Student: Which surface of the target does this binder cover? The target is a polymerase beta nucleotidyltransferase domain-containing protein from an unclassified Comamonas, possibly just one domain of it, and the design is a 75-residue minibinder.

Target sequence: MWGYARFTELGLLIQVAAQVKTDMTLINIQQLKEIGPEIRAMALTHGCINPRIFGSVASGSNMASSDIDIVIDALPGTSLLAIIRLEAALQERFQLPFQVLTAKSLPIAWRNKALATAVSI

Starting binder: PEDEERIDRALNQILDAFNEALDKIPPEAQEEYVAKFIEDLSKLVKKSKDNPPLSRILKDILYILEKIYRMMRRL

Predicted structure:
């Protein structure tokens, strides 16, 4: 529950300003590797292993507003709902725009593209 | 627990059917197909509001497909 965000135009403006400030901070692959051990630990508690960064952050072409795309592997028995929960947990813990998908959820042509440039963390 | 397992099975079935259908479509048309599928699914979510378990399943798959669509546009 966000005390400021219940309302008003002022609360919305403060939220947007805070989000813009966060989004304007460029994140790079080396900074993500520094928090990699914690990302891996959180992934494991949700039944997932082998988090890999792909997309613009992995290539270094990202902008401050870019999502941080993670492709990950689910252990046997891990539900798709656990993947959604892991994503939310990472976003909350680090205040960064993580997007998490399993390799298996991507159509094969896009899966191959993502994995070809993915960087382990 | 049984409800979560049922939801997970439905999500996997829908995602499997989606990927199977997409495989039959030429790659250059796949992005537009996904966009139309998402549009249709959004309408189904609105129609499902009187059935909360179904609505939850549809919202979860819509979220997953929207992520896939955004990634397709970036790759």
């Amino acid at each position: 529950m966000w005390g400021y965000a219940r309302f008003t135009e002022l609360g919305l403006l403060i939220q947007v300003a805070a989000q813009v400030k966060t989004d304007m901070t460029l994140i790079n692959i080396q900074q993500l590797k520094e928090i990699g051990p914690e990302i891996r630990a959180m992934a494991l508690t949700h039944g997932c292993i082998n988090p890999r960064i792909f997309g613009s952050v992995a290539s270094g072409s990202n902008m401050a507003s870019s999502d941080i795309d993670i492709v990950i592997d689910a252990l046997p028995g891990t539900s798709l709902l656990a993947i959604i929960r892991l994503e939310a947990a990472l976003q909350e813990r680090f205040q960064l725009p993580f997007q998490v998908l399993t390799a298996k959820s991507l159509p094969i042509a896009w899966r191959n593209k993502a994995l070809a440039t993915a960087v382990s963390i | 627990p049984e409800d979560e397992e049922r939801i997970d099975r439905a999500l996997n079935q829908i995602l499997d059917a989606f990927n199977e259908a997409l495989d039959k479509i030429p790659p250059e048309a796949q992005e537009e197909y996904v966009a139309k599928f998402i549009e249709d699914l959004s309408k189904l979510v609105k129609k499902s509001k009187d059935n909360p378990p179904l609505s939850r399943i549809l919202k979860d798959i819509l979220y997953i497909l929207e992520k896939i669509y955004r990634m397709m546009r970036r790759l």

Tutor: It covers a hydrophobic patch at target L80, L81 and I84, bordered by R85 and E87, and extends across L101, P107 and W110 to the acidic D67 and D69. Binder helices 1 and 3 make most of the contacts. Every structure and binding effect we discuss is computed, with nothing measured.

Student: Judge the V45G variant in round one: does predicted binding drop?

Tutor: No, it climbs. Binder position 45, in helix 2, has no lasting target contact as valine or glycine. Binder I64 newly meets target L80, but the contacts don't explain how glycine helps. V45G enters the parent sequence, the best design so far, on which the next round builds.

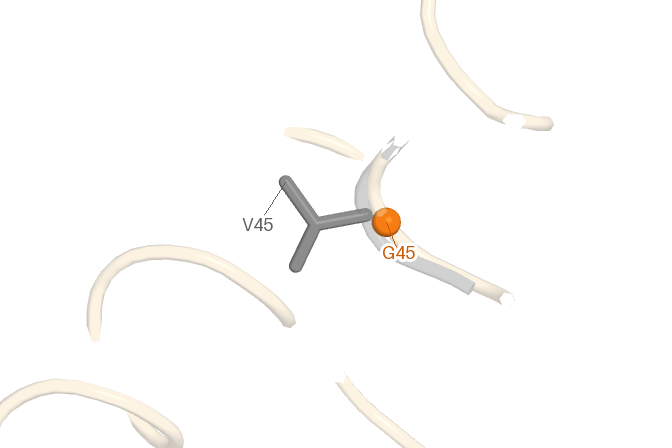
V45G, with no target residue near enough to draw; close-ups show the old side chain in gray, the new in orange and target residues in blue. The close-ups each come from a single predicted structure, whose polar contacts are dashed; only those that persist from model to model count as bonds in the text.

Student: True or false: relative to the parent sequence, E4N with I64L would favor binding.

Tutor: False; the pair is predicted to disfavor it. In helix 1, N4 still rests on target L81 but lacks glutamate's salt bridge to target R85. In helix 3, L64 touches target L80 and I84, as isoleucine does. The lost charge seems the likelier cause, and neither mutation is kept.

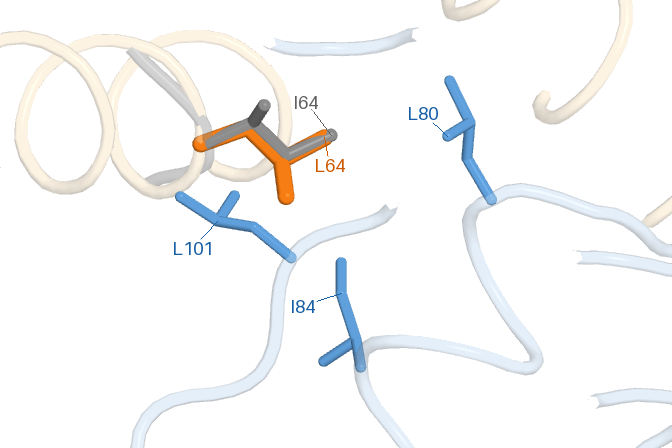
I64L beside target L80, I84 and L101.

Student: Any binding penalty from N19Y with D60G?

Tutor: Yes, a large predicted penalty, so the parent sequence stands. Helix 1's N19 only grazes target K104 through P107, while tyrosine lies against S105 and hydrogen-bonds to its backbone. However, binder I7 and L11 lose target L81, and binder L15 loses S105. G60 gives up a faint contact with L81. The bulky ring may displace helix 1, or glycine may loosen helix 3.

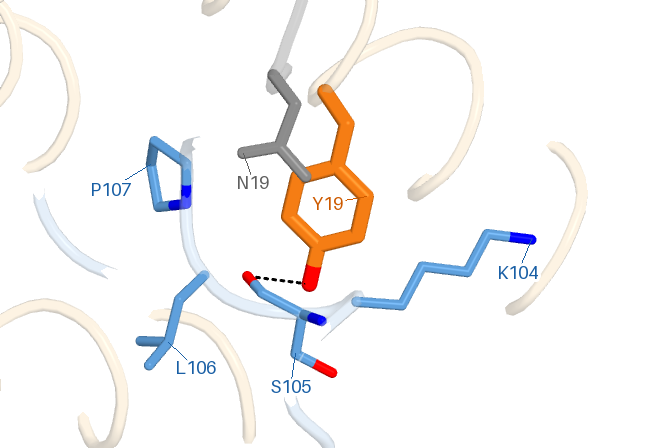
N19Y beside target K104, S105, L106 and P107.

Student: I'm deciding whether to order E4A with R74H. Should it bind better or worse than the parent sequence?

Tutor: Worse; modelled binding drops, and both are set aside. A4 loses the salt bridge to target R85 and most of its contact with L81. In helix 3, H74 loses the bridges to target D67 and D69, though binder R70 takes them up. With both ends of the interface changed, the cost can't be assigned to either.

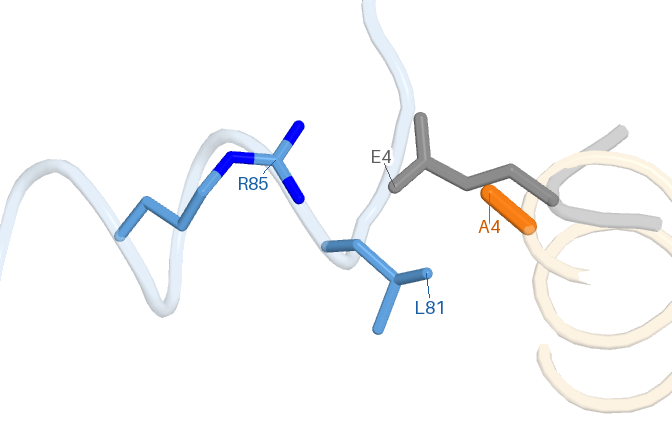
E4A beside target L81 and R85.

Student: Judge E4A with D23H: does computed binding fall?

Tutor: Yes, it falls, so neither carries forward. Binder position 23, in helix 1, merely brushes target I108 either way. A4 lets go of target L81 and R85, binder I7 loses L81, and binder K67 loses its packing against target E87. The repeated losses suggest that E4 secures this end of helix 1.

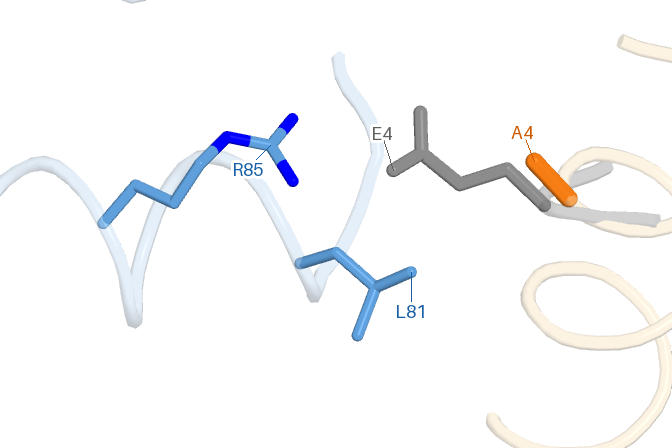
E4A with target L81 and R85.

Student: True or false: M71A with R74E would favor binding.

Tutor: True, according to the prediction. Both sit in helix 3. M71 touches target F54, D69, Q99 and L101, whereas alanine keeps only F54. E74 replaces salt bridges to target D67 and D69 with a negative charge close to D69. Binder I68 also shifts from target L101 to S105. These contacts don't explain a gain, though a smaller residue at 71 might let the helix settle differently. Both mutations join the parent sequence.

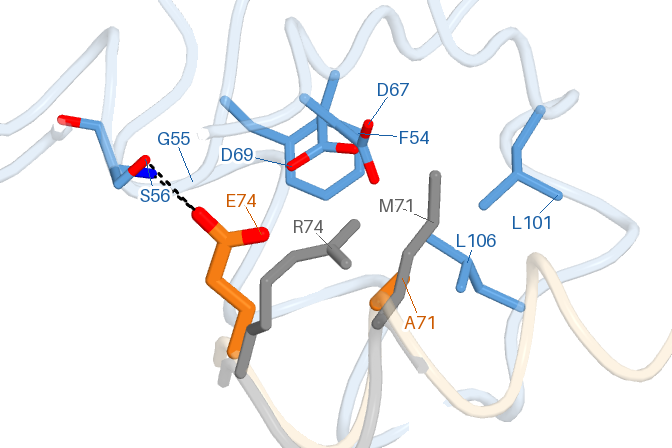
M71A and R74E among target F54, D67, D69 and L101.

Student: Is there a penalty for E4K with L15I?

Tutor: Yes, predicted binding falls sharply, and both are discarded. K4 puts a positive charge beside target R85, turning attraction into likely repulsion. Farther along helix 1, position 15 switches from target S105 to L80. Binder D8 loses its hydrogen bond to the L80 backbone, and binder I7 loses target L81. Charge reversal is a plausible cause, but L15I may contribute.

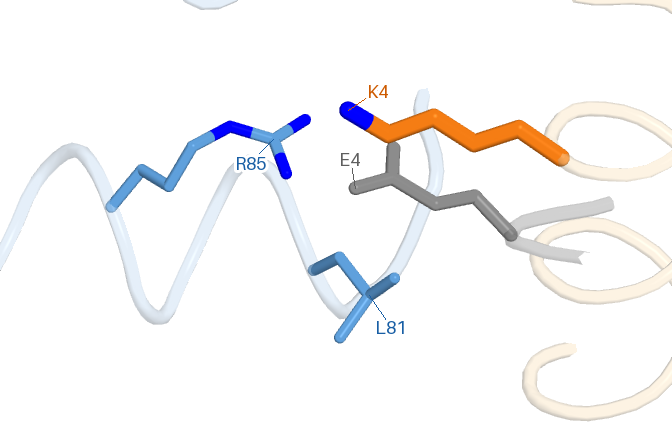
E4K beside target L81 and R85.

Student: Suppose I order E74I. Should I expect better or worse binding?

Tutor: Neither; it is predicted to be about the same. Isoleucine removes the like charge near target D69 and nestles against F54 and D69, while binder K67 rearranges its contacts along target Q99 to L101. That apparently friendlier chemistry brings no clear benefit, so E74 stays.

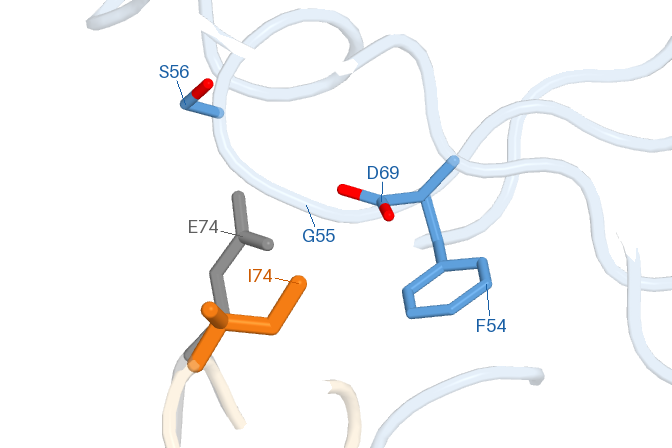
E74I beside target F54, G55, S56 and D69.

Student: Judge L44A with E74K: does binding drop?

Tutor: No, it holds steady in the prediction. Binder position 44, in helix 2, makes no consistent target contact either way. K74 restores salt bridges to target D67 and D69, while binder L15 loses target S105. Acidic, hydrophobic and basic residues now fare similarly at 74, suggesting a tolerant position. The parent sequence is unchanged.

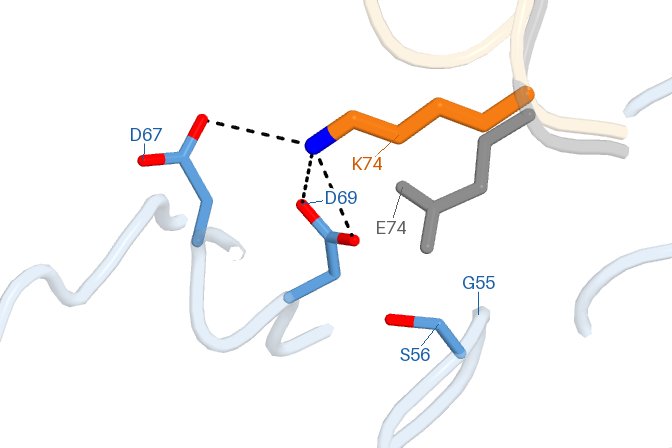
E74K beside target G55, S56, D67 and D69.

Student: True or false: I25L with R70P would improve on the parent sequence.

Tutor: False; predicted binding is far worse, and the pair is dropped. Binder I25 sits in a loop with no stable target contact, while R70 hydrogen-bonds to target Q99. The variant can't be placed reliably on the target, so its contacts are unknown. Proline lacks the backbone hydrogen-bond donor a helix needs and probably disrupts helix 3, though this round doesn't isolate it.

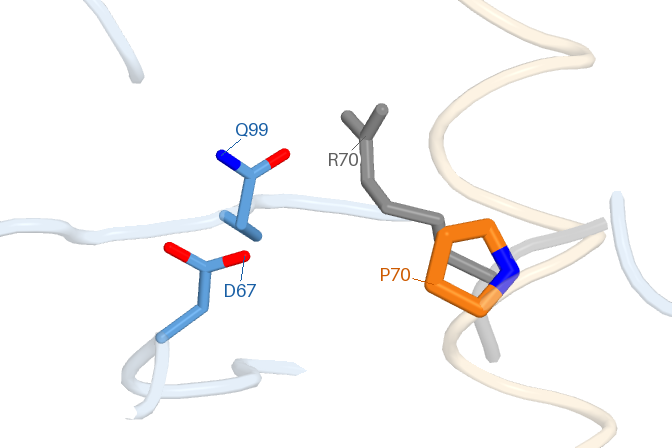
R70P with target D67 and Q99.

Student: Any penalty from D23I?

Tutor: None is predicted, and no bonus either. Binder D23 only skims target I108, and isoleucine finds no lasting partner, so there seems little to lose or gain. D23 remains.

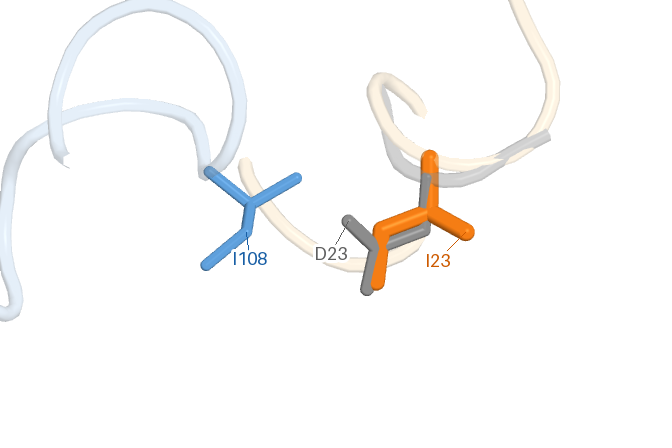
D23I near target I108.

Student: Would N19L with P27E be a better or worse order than the parent sequence?

Tutor: Better; computed binding improves. Where asparagine makes only glancing contact, L19 sits against target S105 and P107, and leucine suits proline's nonpolar ring. In helix 2, position 27 keeps target A109 and trades contact with W110 for a salt bridge to K113. Either mutation or both could be responsible, and both enter the parent sequence.

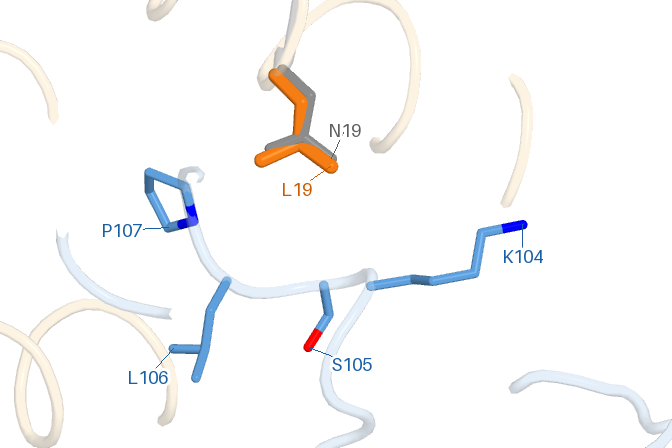
N19L beside target K104, S105, L106 and P107.

Student: Judge P53I: does modelled binding weaken?

Tutor: No, it stays about level. Binder position 53, in helix 3, has no persistent target contact with either residue. Elsewhere, binder D60 gains contact with target I84, and binder R70 loses a salt bridge to target D67. The parent sequence keeps P53.

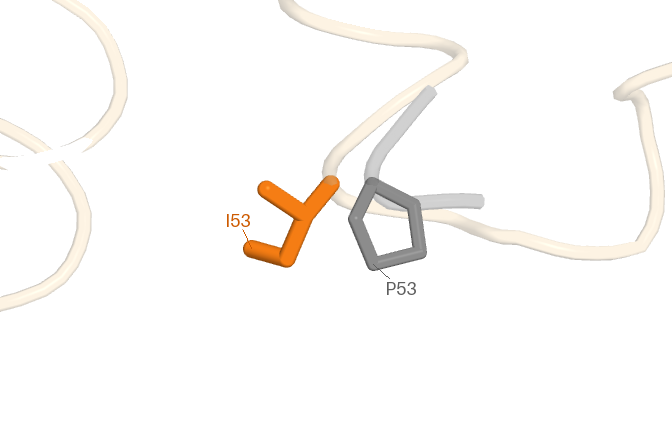
P53I, with no target residue near enough to draw.

Student: True or false: L11A with E74K would favor binding.

Tutor: False; it is expected to disfavor binding, so neither is adopted. Helix 1's L11 covers target L80 and L81, whereas alanine scarcely reaches L81. Binder E4 and I7 also lose their contacts there, although binder N12 gains hydrogen bonds to target S79 and L80. K74 again bridges target D67 and D69. Since the earlier E74K variant is neutral, the missing leucine is the likelier cause.

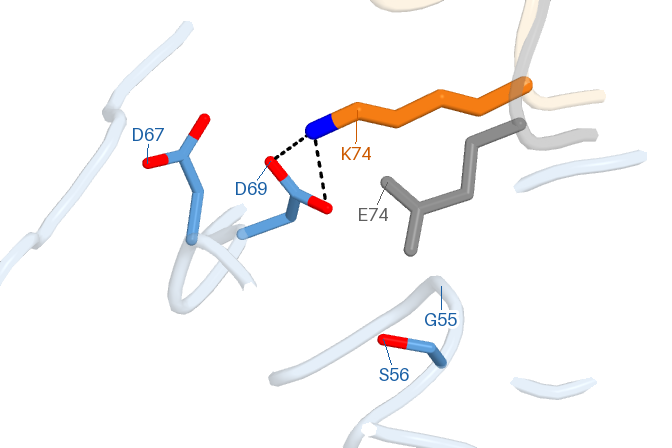
E74K with target G55, S56, D67 and D69.

Student: Does D23N with R70K carry a penalty?

Tutor: Neither a penalty nor a bonus is predicted. N23 now touches target I108 and hydrogen-bonds to its backbone. K70 keeps the salt bridge to target D67 but loses arginine's hydrogen bond to Q99. The changes may cancel, or each may matter little. The parent sequence stands.

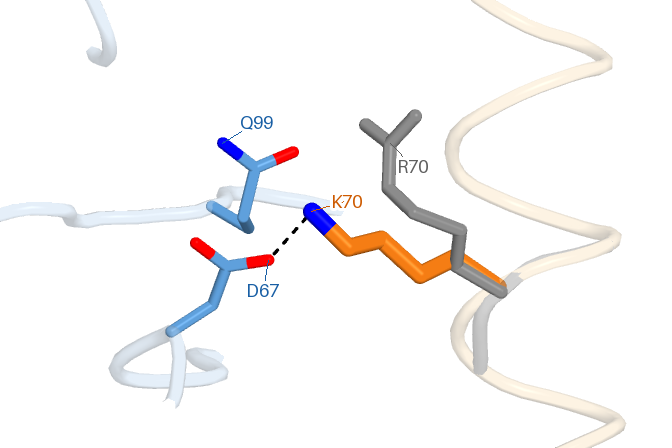
R70K beside target D67 and Q99.

Student: If I order D8S, should it bind better or worse?

Tutor: Worse; predicted binding drops. In helix 1, D8 lies against target S79 and hydrogen-bonds to the L80 backbone. Serine, apparently too short to do the same, just brushes S79 and L81. Binder N12 also loses target L80, and binder R56 comes near the like-charged target R85. This lone mutation points directly to the value of D8, which stays.

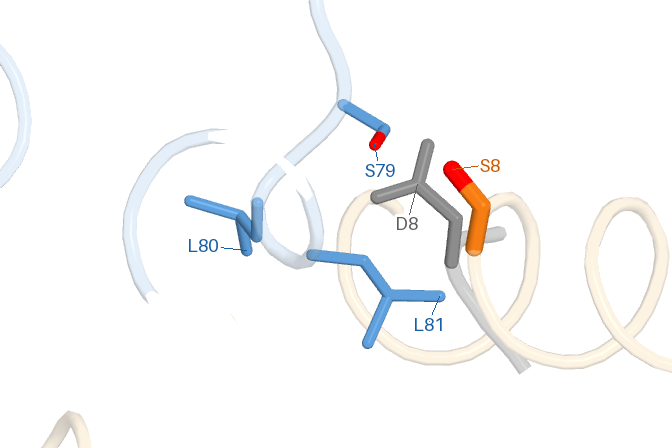
D8S beside target S79, L80 and L81.

Student: Which design comes out best overall?

Tutor: The one carrying V45G, M71A, R74E, N19L and P27E. It is predicted to bind far better than the start, with a confidently modelled interface.

Final binder: PEDEERIDRALNQILDAFLEALDKIPEEAQEEYVAKFIEDLSKLGKKSKDNPPLSRILKDILYILEKIYRAMREL

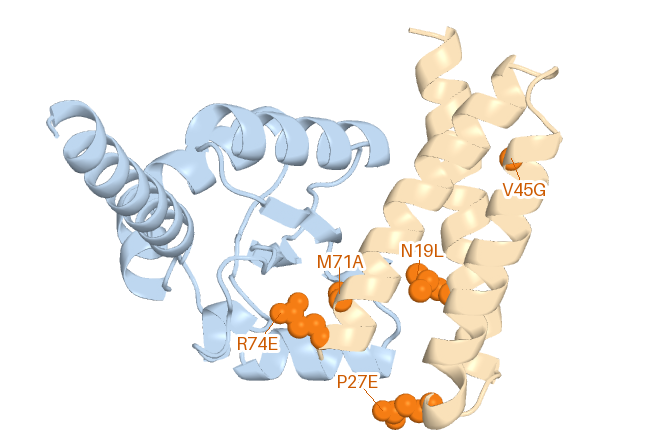
The final complex, with the target pale blue, the binder pale orange and side chains that differ from the start as orange spheres.

Student: So what does this target want from a binder?

Tutor: The predictions favor an acidic start to helix 1, with E4 pairing with target R85 and D8 bonding to the target L80 backbone, next to hydrophobic I7 and L11 over the target's leucine patch. They also favor the combination of nonpolar L19 against target P107 and acidic E27 near target K113.

On helix 3, binder Y63 and I64 cover target I84, binder K67 pairs with target E87, and binder M72, with the terminal L75, meets target W110, though none of these is varied alone. Small A71 is favored together with E74, yet position 74 accepts varied chemistry, and salt bridges there bring no evident reward.

The predictions argue against removing or reversing the charge at 4, shortening D8 or L11, combining tyrosine at 19 with glycine at 60, and putting proline into helix 3 at 70.